# Side-chain replacements in a nanobody against an actinomycete acyl carrier protein

Target sequence: MRFTIDDLMQLLVSKVGLPSDMRTQDPGKTFGDLGLDSLAFLQLQSELQEAYGFELPDDRPLAFSVGDMTAAINERLSRDEEPAA

Starting nanobody: QVQLQESGGGLVMTGGSLRLSCAVSGRGSRNYAIAWFRQAPGKEREFVSGMTPTGRSTYSADSVKDRFTISRDKTKNTVYLQMNSLKPEDTAVYYCAAAFVLEILIDYPGSPNIYWGQGTQVTVSS

Predicted complex (target, then binder):
């Protein structure tokens, strides 16, 4: 099971302030292309930390494409996977 | 694939208590937010209570927030719904559901990104 661009869009709309009409399926759109700023990226980090216990790289947050953000989230979720007990 | 199996439903008297269980299995299942929904005959399925994957945050519908508590047992990967002070209006099929983002469960329950269990019947008699 993979975290999708749709999952990311819903998190951004619900918790980060993305207007619902700015949702995208285009993996090449960047965080900045969505009209979100550095404070919105900090909010996203806070939400990821609260939900999953990790943060994304933040070197150039506004240039981070939604495809790359989704891939980074999936990489971190796979580290936290636990075998069925 | 995430799999969800509800149990613990049954018949209970008004004012009684019941604990529902949602056994969550499958690869990556600990990374899902889990919520309970219910559907009474002839009504739309409605959100009852949910929690983030870590369990640090929970949300409950106003109609149940003082009576129902959601919790999890990390060792069994099982999410519980403790239902107290039950009323006839609580009679429904209760479903557990999973999504990566809790707000999908709360705000967009028609989303194709939700996994659903098969449901367990709760009947509250007078």
């Amino acid at each position: 099971m993979r975290f999708t661009i749709d999952d990311l869009m819903q998190l951004l709309v619900s918790k980060v302030g993305l207007p619902s009409d700015m949702r995208t399926q285009d993996p090449g759109k960047t965080f900045g292309d969505l009209g979100l700023d550095s404070l919105a990226f900090l909010q996203l980090q806070s939400e990821l930390q609260e939900a999953y216990g990790f943060e994304l790289p933040d070197d150039r947050p506004l240039a981070f494409s939604v495809g790359d953000m989704t891939a980074a989230i999936n990489e971190r979720l796979s580290r936290d996977e636990e075998p069925a007990a | 694939q995430v799999q969800l199996q509800e149990s613990g439903g049954g018949l209970v008297m008004t004012g009684g208590s019941l604990r529902l269980s949602c056994a969550v299995s499958g690869r990556g299942s600990r990374n899902y937010a889990i919520a309970w929904f219910r559907q009474a005959p002839g009504k739309e399925r409605e959100f009852v209570s949910g929690m983030t994957p870590t369990g640090r945050s929970t949300y409950s519908a106003d109609s149940v927030k003082d009576r129902f508590t959601i919790s999890r047992d990390k060792t069994k990967n099982t999410v519980y719904l403790q239902m107290n002070s039950l009323k006839p209006e609580d009679t429904a099929v209760y479903y557990c559901a999973a999504a990566f983002v809790l707000e999908i469960l709360i705000d967009y329950p028609g989303s194709p990104n939700i996994y659903w269990g098969q449901g367990t019947q709760v009947t509250v008699s007078s």

The target, possibly one domain of a larger protein, is annotated as an acetyl-CoA carboxylase biotin carboxylase subunit/minimal PKS acyl carrier protein from Actinomycetes. Residues are numbered sequentially along each chain, without an antibody numbering scheme.

The nanobody's CDR3 lies across target M1, R2 and F3 and the helix running through D7 to K15. CDR2 meets the helical stretch from Q49 to Y52, while CDR1 reaches L77 and the acidic tail at E81 and E82.

All structures and binding outcomes here are computed predictions, not measurements. Each candidate is compared with the parent sequence, the best design so far.

## R30Q + V101Q

Binder R30 forms a salt bridge with target E82, and V101 rests against target D7 and L11. Replacing both with glutamine is disfavored by the calculation, and no reliable pose emerges. Either the lost charge or the polar amide beside L11 could be responsible.

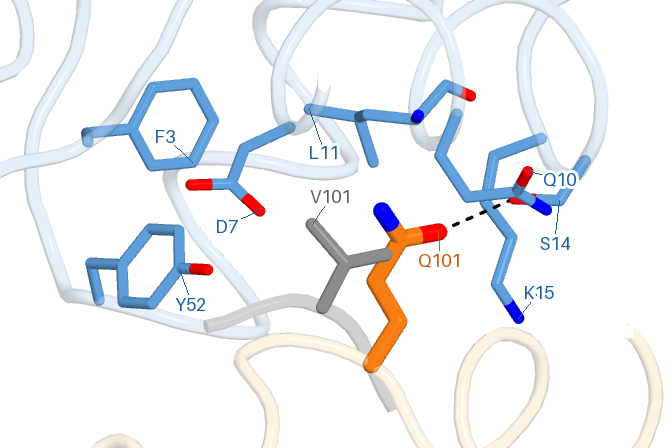
V101Q near target D7 and L11, with the old side chain gray, the new one orange and target residues blue. Here and below, any dashes link polar atoms that lie close in one sampled model; the text counts only contacts that most of the models share.

## T54L

In CDR2, T54 hydrogen-bonds to the backbone of target E50. The leucine candidate is a better predicted binder and becomes the parent sequence. L54 packs against target A51 and Y52, and its backbone hydrogen-bonds to that of A51. Covering this methyl group and aromatic ring with a nonpolar side chain probably outweighs the original polar contact.

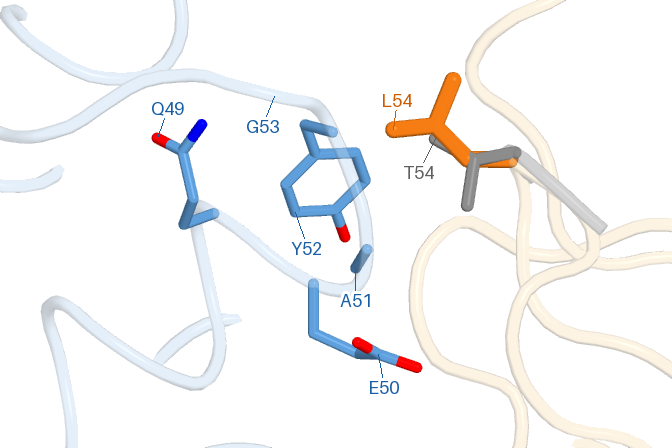
T54L beside target E50, A51 and Y52.

## F100P

Binder F100 contacts target R2, F3, D7 and L77, with a backbone hydrogen bond to Y52. Proline produces a large predicted loss, and the model cannot place the nanobody with confidence. Proline has little reach, lacks a backbone NH and restricts the loop, so both packing and hydrogen bonding may suffer.

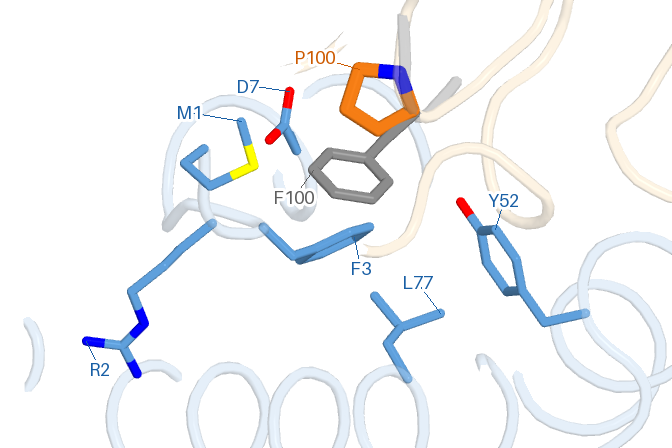
F100P laid onto the parent's pose, near target F3, Y52 and L77.

## V101Y

This candidate puts tyrosine where binder V101 touches target D7 and L11. It is strongly disfavored by the calculation and has no dependable pose. A space that suits valine may be too tight for an aromatic ring.

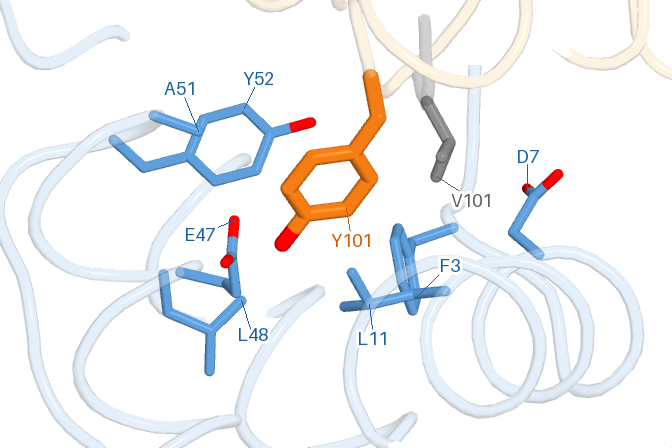
V101Y among target F3, D7, L11 and Y52.

## R56D

Binder R56 lies against target E50 and hydrogen-bonds to the backbone of Q49. Aspartate is predicted to impair binding severely, leaving the pose uncertain. It cannot donate arginine's hydrogen bond, and its negative charge is likely repelled by E50.

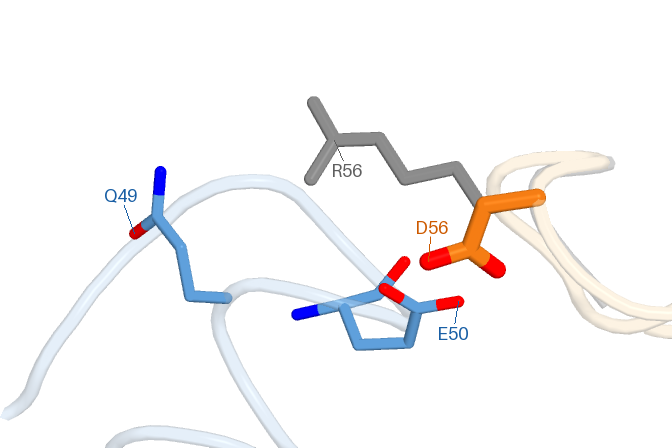
R56D laid onto the parent's pose, beside target Q49 and E50.

## F100Y + I104P

Binder F100 sits by target R2, F3, D7, Y52 and L77, while I104 touches D7 and Q10. Together the replacements give a much poorer predicted binder with no settled pose. The hydroxyl might fit badly near F3 and L77, or proline might distort CDR3; the pairing does not separate these possibilities.

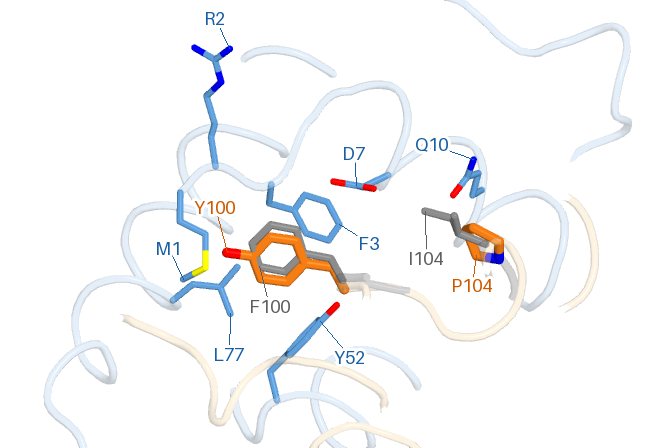
F100Y + I104P near target F3, D7, Q10 and L77.

## L54S + V101I

Binder L54 covers target A51 and Y52, and V101 meets D7 and L11. The result is a predicted loss, without a trustworthy pose. Serine gives up nonpolar surface and isoleucine adds bulk, and either could contribute.

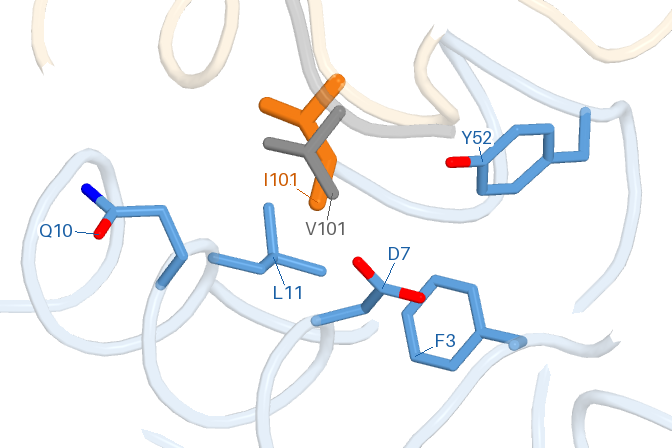
V101I near target F3, D7 and L11.

## R27Y + P53M

In CDR1, R27 forms a salt bridge with target E81; in CDR2, P53 sits against target A51 and Y52. The calculation strongly disfavors this combination and finds no convincing placement. Tyrosine removes a complementary charge and methionine removes a backbone constraint, but their shares of the loss are unknown.

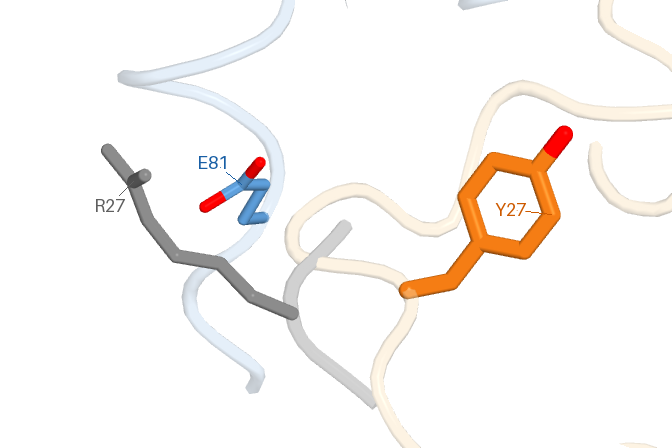
R27Y laid onto the parent's pose, beside target E81.

## G28H

Binder G28 only grazes target E81. Histidine here makes a poorer predicted binder. H28 gains contact with target R2, while binder I104 loses contact with D7. The new contact may come at the price of a shifted interface, or CDR1 may need glycine's flexibility.

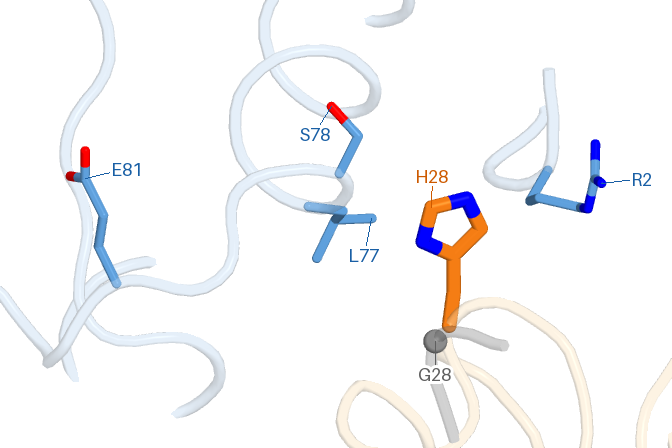
G28H near target R2, L77 and E81.

## Y59F

Binder Y59 has no persistent contact with the target in this parent. Removing its hydroxyl leaves predicted binding about the same, and tyrosine is kept. F59 makes no lasting contact either, which probably explains the indifference.

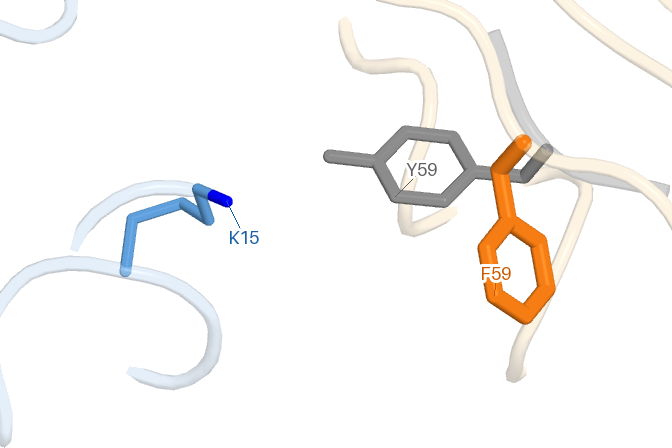
Y59F with target K15.

## P53M

The replacement of binder P53, which touches target A51 and Y52, now comes alone. It causes a large predicted loss, with the pose unresolved. P53M is therefore enough to do serious harm without R27Y. Proline may hold CDR2 in shape, or methionine may be too long for the space.

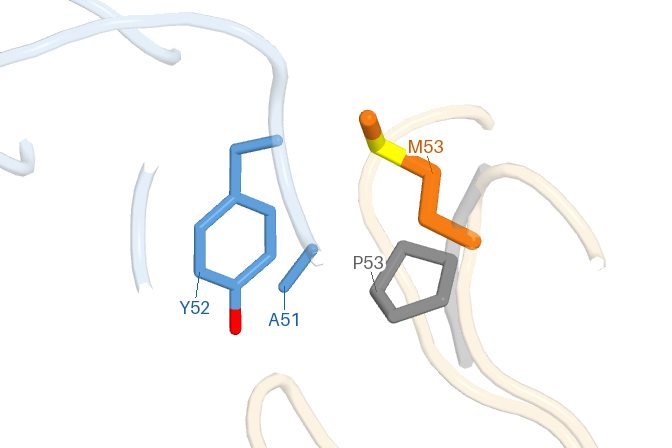
P53M beside target A51 and Y52.

## I104V

Binder I104 lies against target D7 and Q10. Shortening it to valine is predicted to improve binding, and the replacement is carried forward. V104 retains only the Q10 contact. Elsewhere, binder N113 reaches target M1 and F100 loses contact with D7. The smaller side chain may let CDR3 settle differently, though the contacts do not clearly explain the gain.

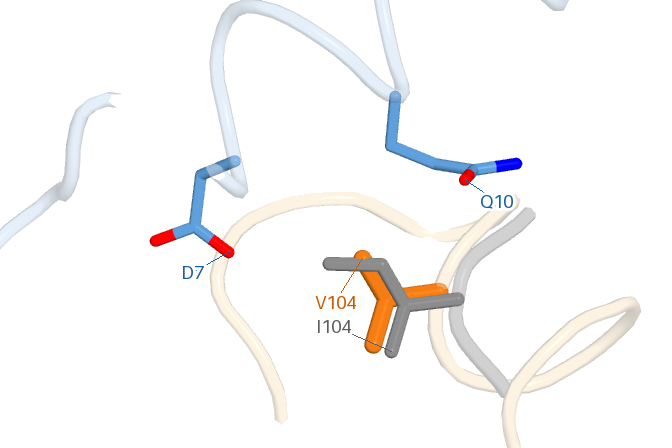
I104V beside target D7 and Q10.

## F100M + E103Y

Binder F100 now touches target M1, R2, F3 and L77 and retains its backbone bond to Y52. Binder E103 lies against target S14 and forms a salt bridge with K15. The double replacement is favored by the calculation and becomes the parent sequence.

M100 packs against F3, D7 and L77 and keeps the Y52 bond. Y103 gives up the salt bridge but spans L11, S14 and K15. Binder D107 gains a hydrogen bond to target S14, while binder N113 and Y115 lose contact with M1. Flexible methionine may fit its recess well, and tyrosine may usefully cover L11 and the aliphatic part of K15. Neither replacement can be credited alone.

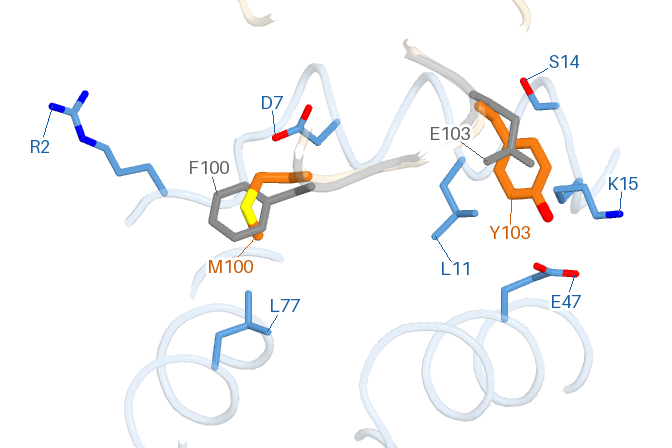
F100M + E103Y near target D7, L11, S14, K15 and L77.

## S57T

Binder S57 hydrogen-bonds to target E50. Threonine brings no appreciable predicted change, so serine stays. T57 makes the same bond, suggesting that the hydroxyl serves equally well with a methyl beside it. Binder M100 meanwhile exchanges contact with target D7 for R2.

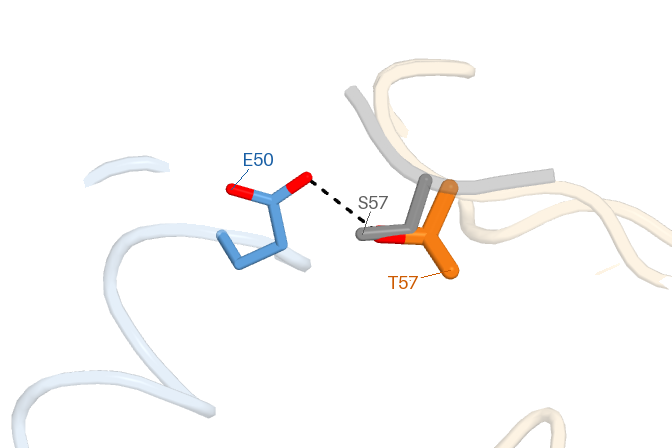
S57T beside target E50.

## R56Y + S57T

Binder R56 bonds to the backbone of target Q49 and flanks E50, the hydrogen-bond partner of S57. This candidate is a far poorer predicted binder, with no reliable pose. Since S57T alone is neutral, R56Y is the likely cause. As with aspartate, the position loses a long, positive hydrogen-bond donor next to an acidic residue.

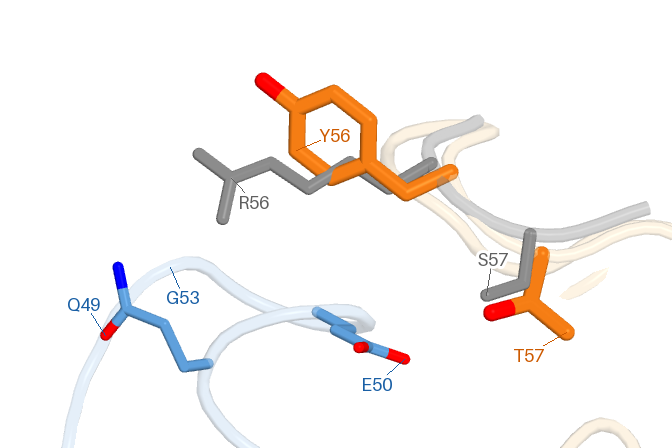
R56Y + S57T near target Q49 and E50.

## L54S + V101I on the M100, Y103, V104 parent

This pair returns in a parent where L54 covers target A51 and Y52 and V101 touches F3, D7 and L11. The predicted loss is large, although this time the contacts can be read.

S54 keeps the backbone bond to A51 and adds a bond to the E50 backbone, but no longer packs against A51 and Y52. I101 touches the same residues as valine. Binder R56 also gains a bond to the E50 backbone, and M100 loses contact with D7. Lost packing at position 54 is a plausible cause, consistent with leucine's advantage over threonine, but crowding by isoleucine cannot be excluded.

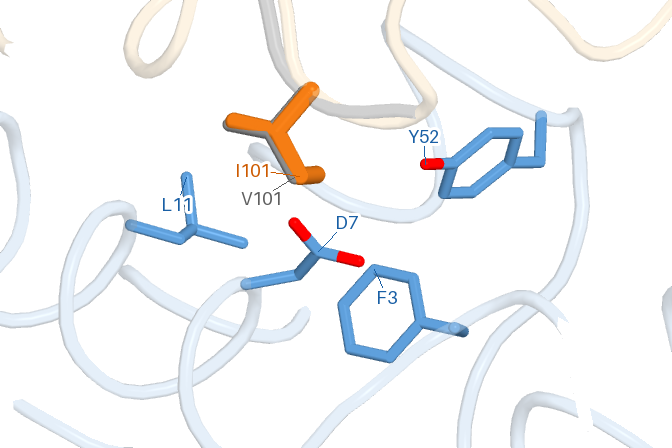
V101I among target F3, D7, L11 and Y52.

## The resulting design

The best design overall carries T54L + F100M + E103Y + I104V. It is a much better predicted binder than the starting nanobody, and its interface is modelled with confidence.

Final nanobody: QVQLQESGGGLVMTGGSLRLSCAVSGRGSRNYAIAWFRQAPGKEREFVSGMTPLGRSTYSADSVKDRFTISRDKTKNTVYLQMNSLKPEDTAVYYCAAAMVLYVLIDYPGSPNIYWGQGTQVTVSS

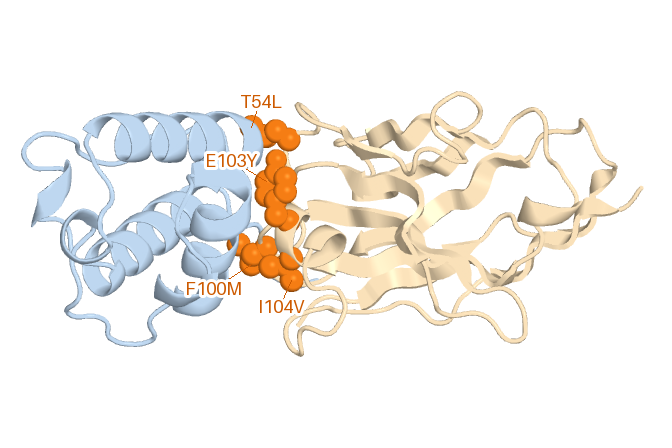
The whole final complex, with the target pale blue, the binder pale orange and side chains that differ from the start as orange spheres.

## What this target wants from a binder

The predictions favor close nonpolar packing bordered by polar contacts. In CDR2, that means proline at 53 and leucine at 54 against target A51 and Y52. Arginine at 56 and a small hydroxyl side chain at 57 suit target Q49 and E50.

In CDR3, the favored combination places methionine at 100 against target F3 and L77, compact valine at 101 by F3 and L11, and tyrosine at 103 across L11, S14 and K15. Valine is preferred to isoleucine at 104, beside Q10.

At the edges of the final model, binder R27 pairs with target E81, N31 bonds to the L77 backbone, D107 to S14 and Y59 to K15. None of these contacts is shown to be essential.

The calculations argue against proline at 100, tyrosine at 101, methionine at 53, histidine at 28 and giving up arginine at 56. They also disfavor serine at 54 combined with isoleucine at 101, even when it brings extra hydrogen bonds.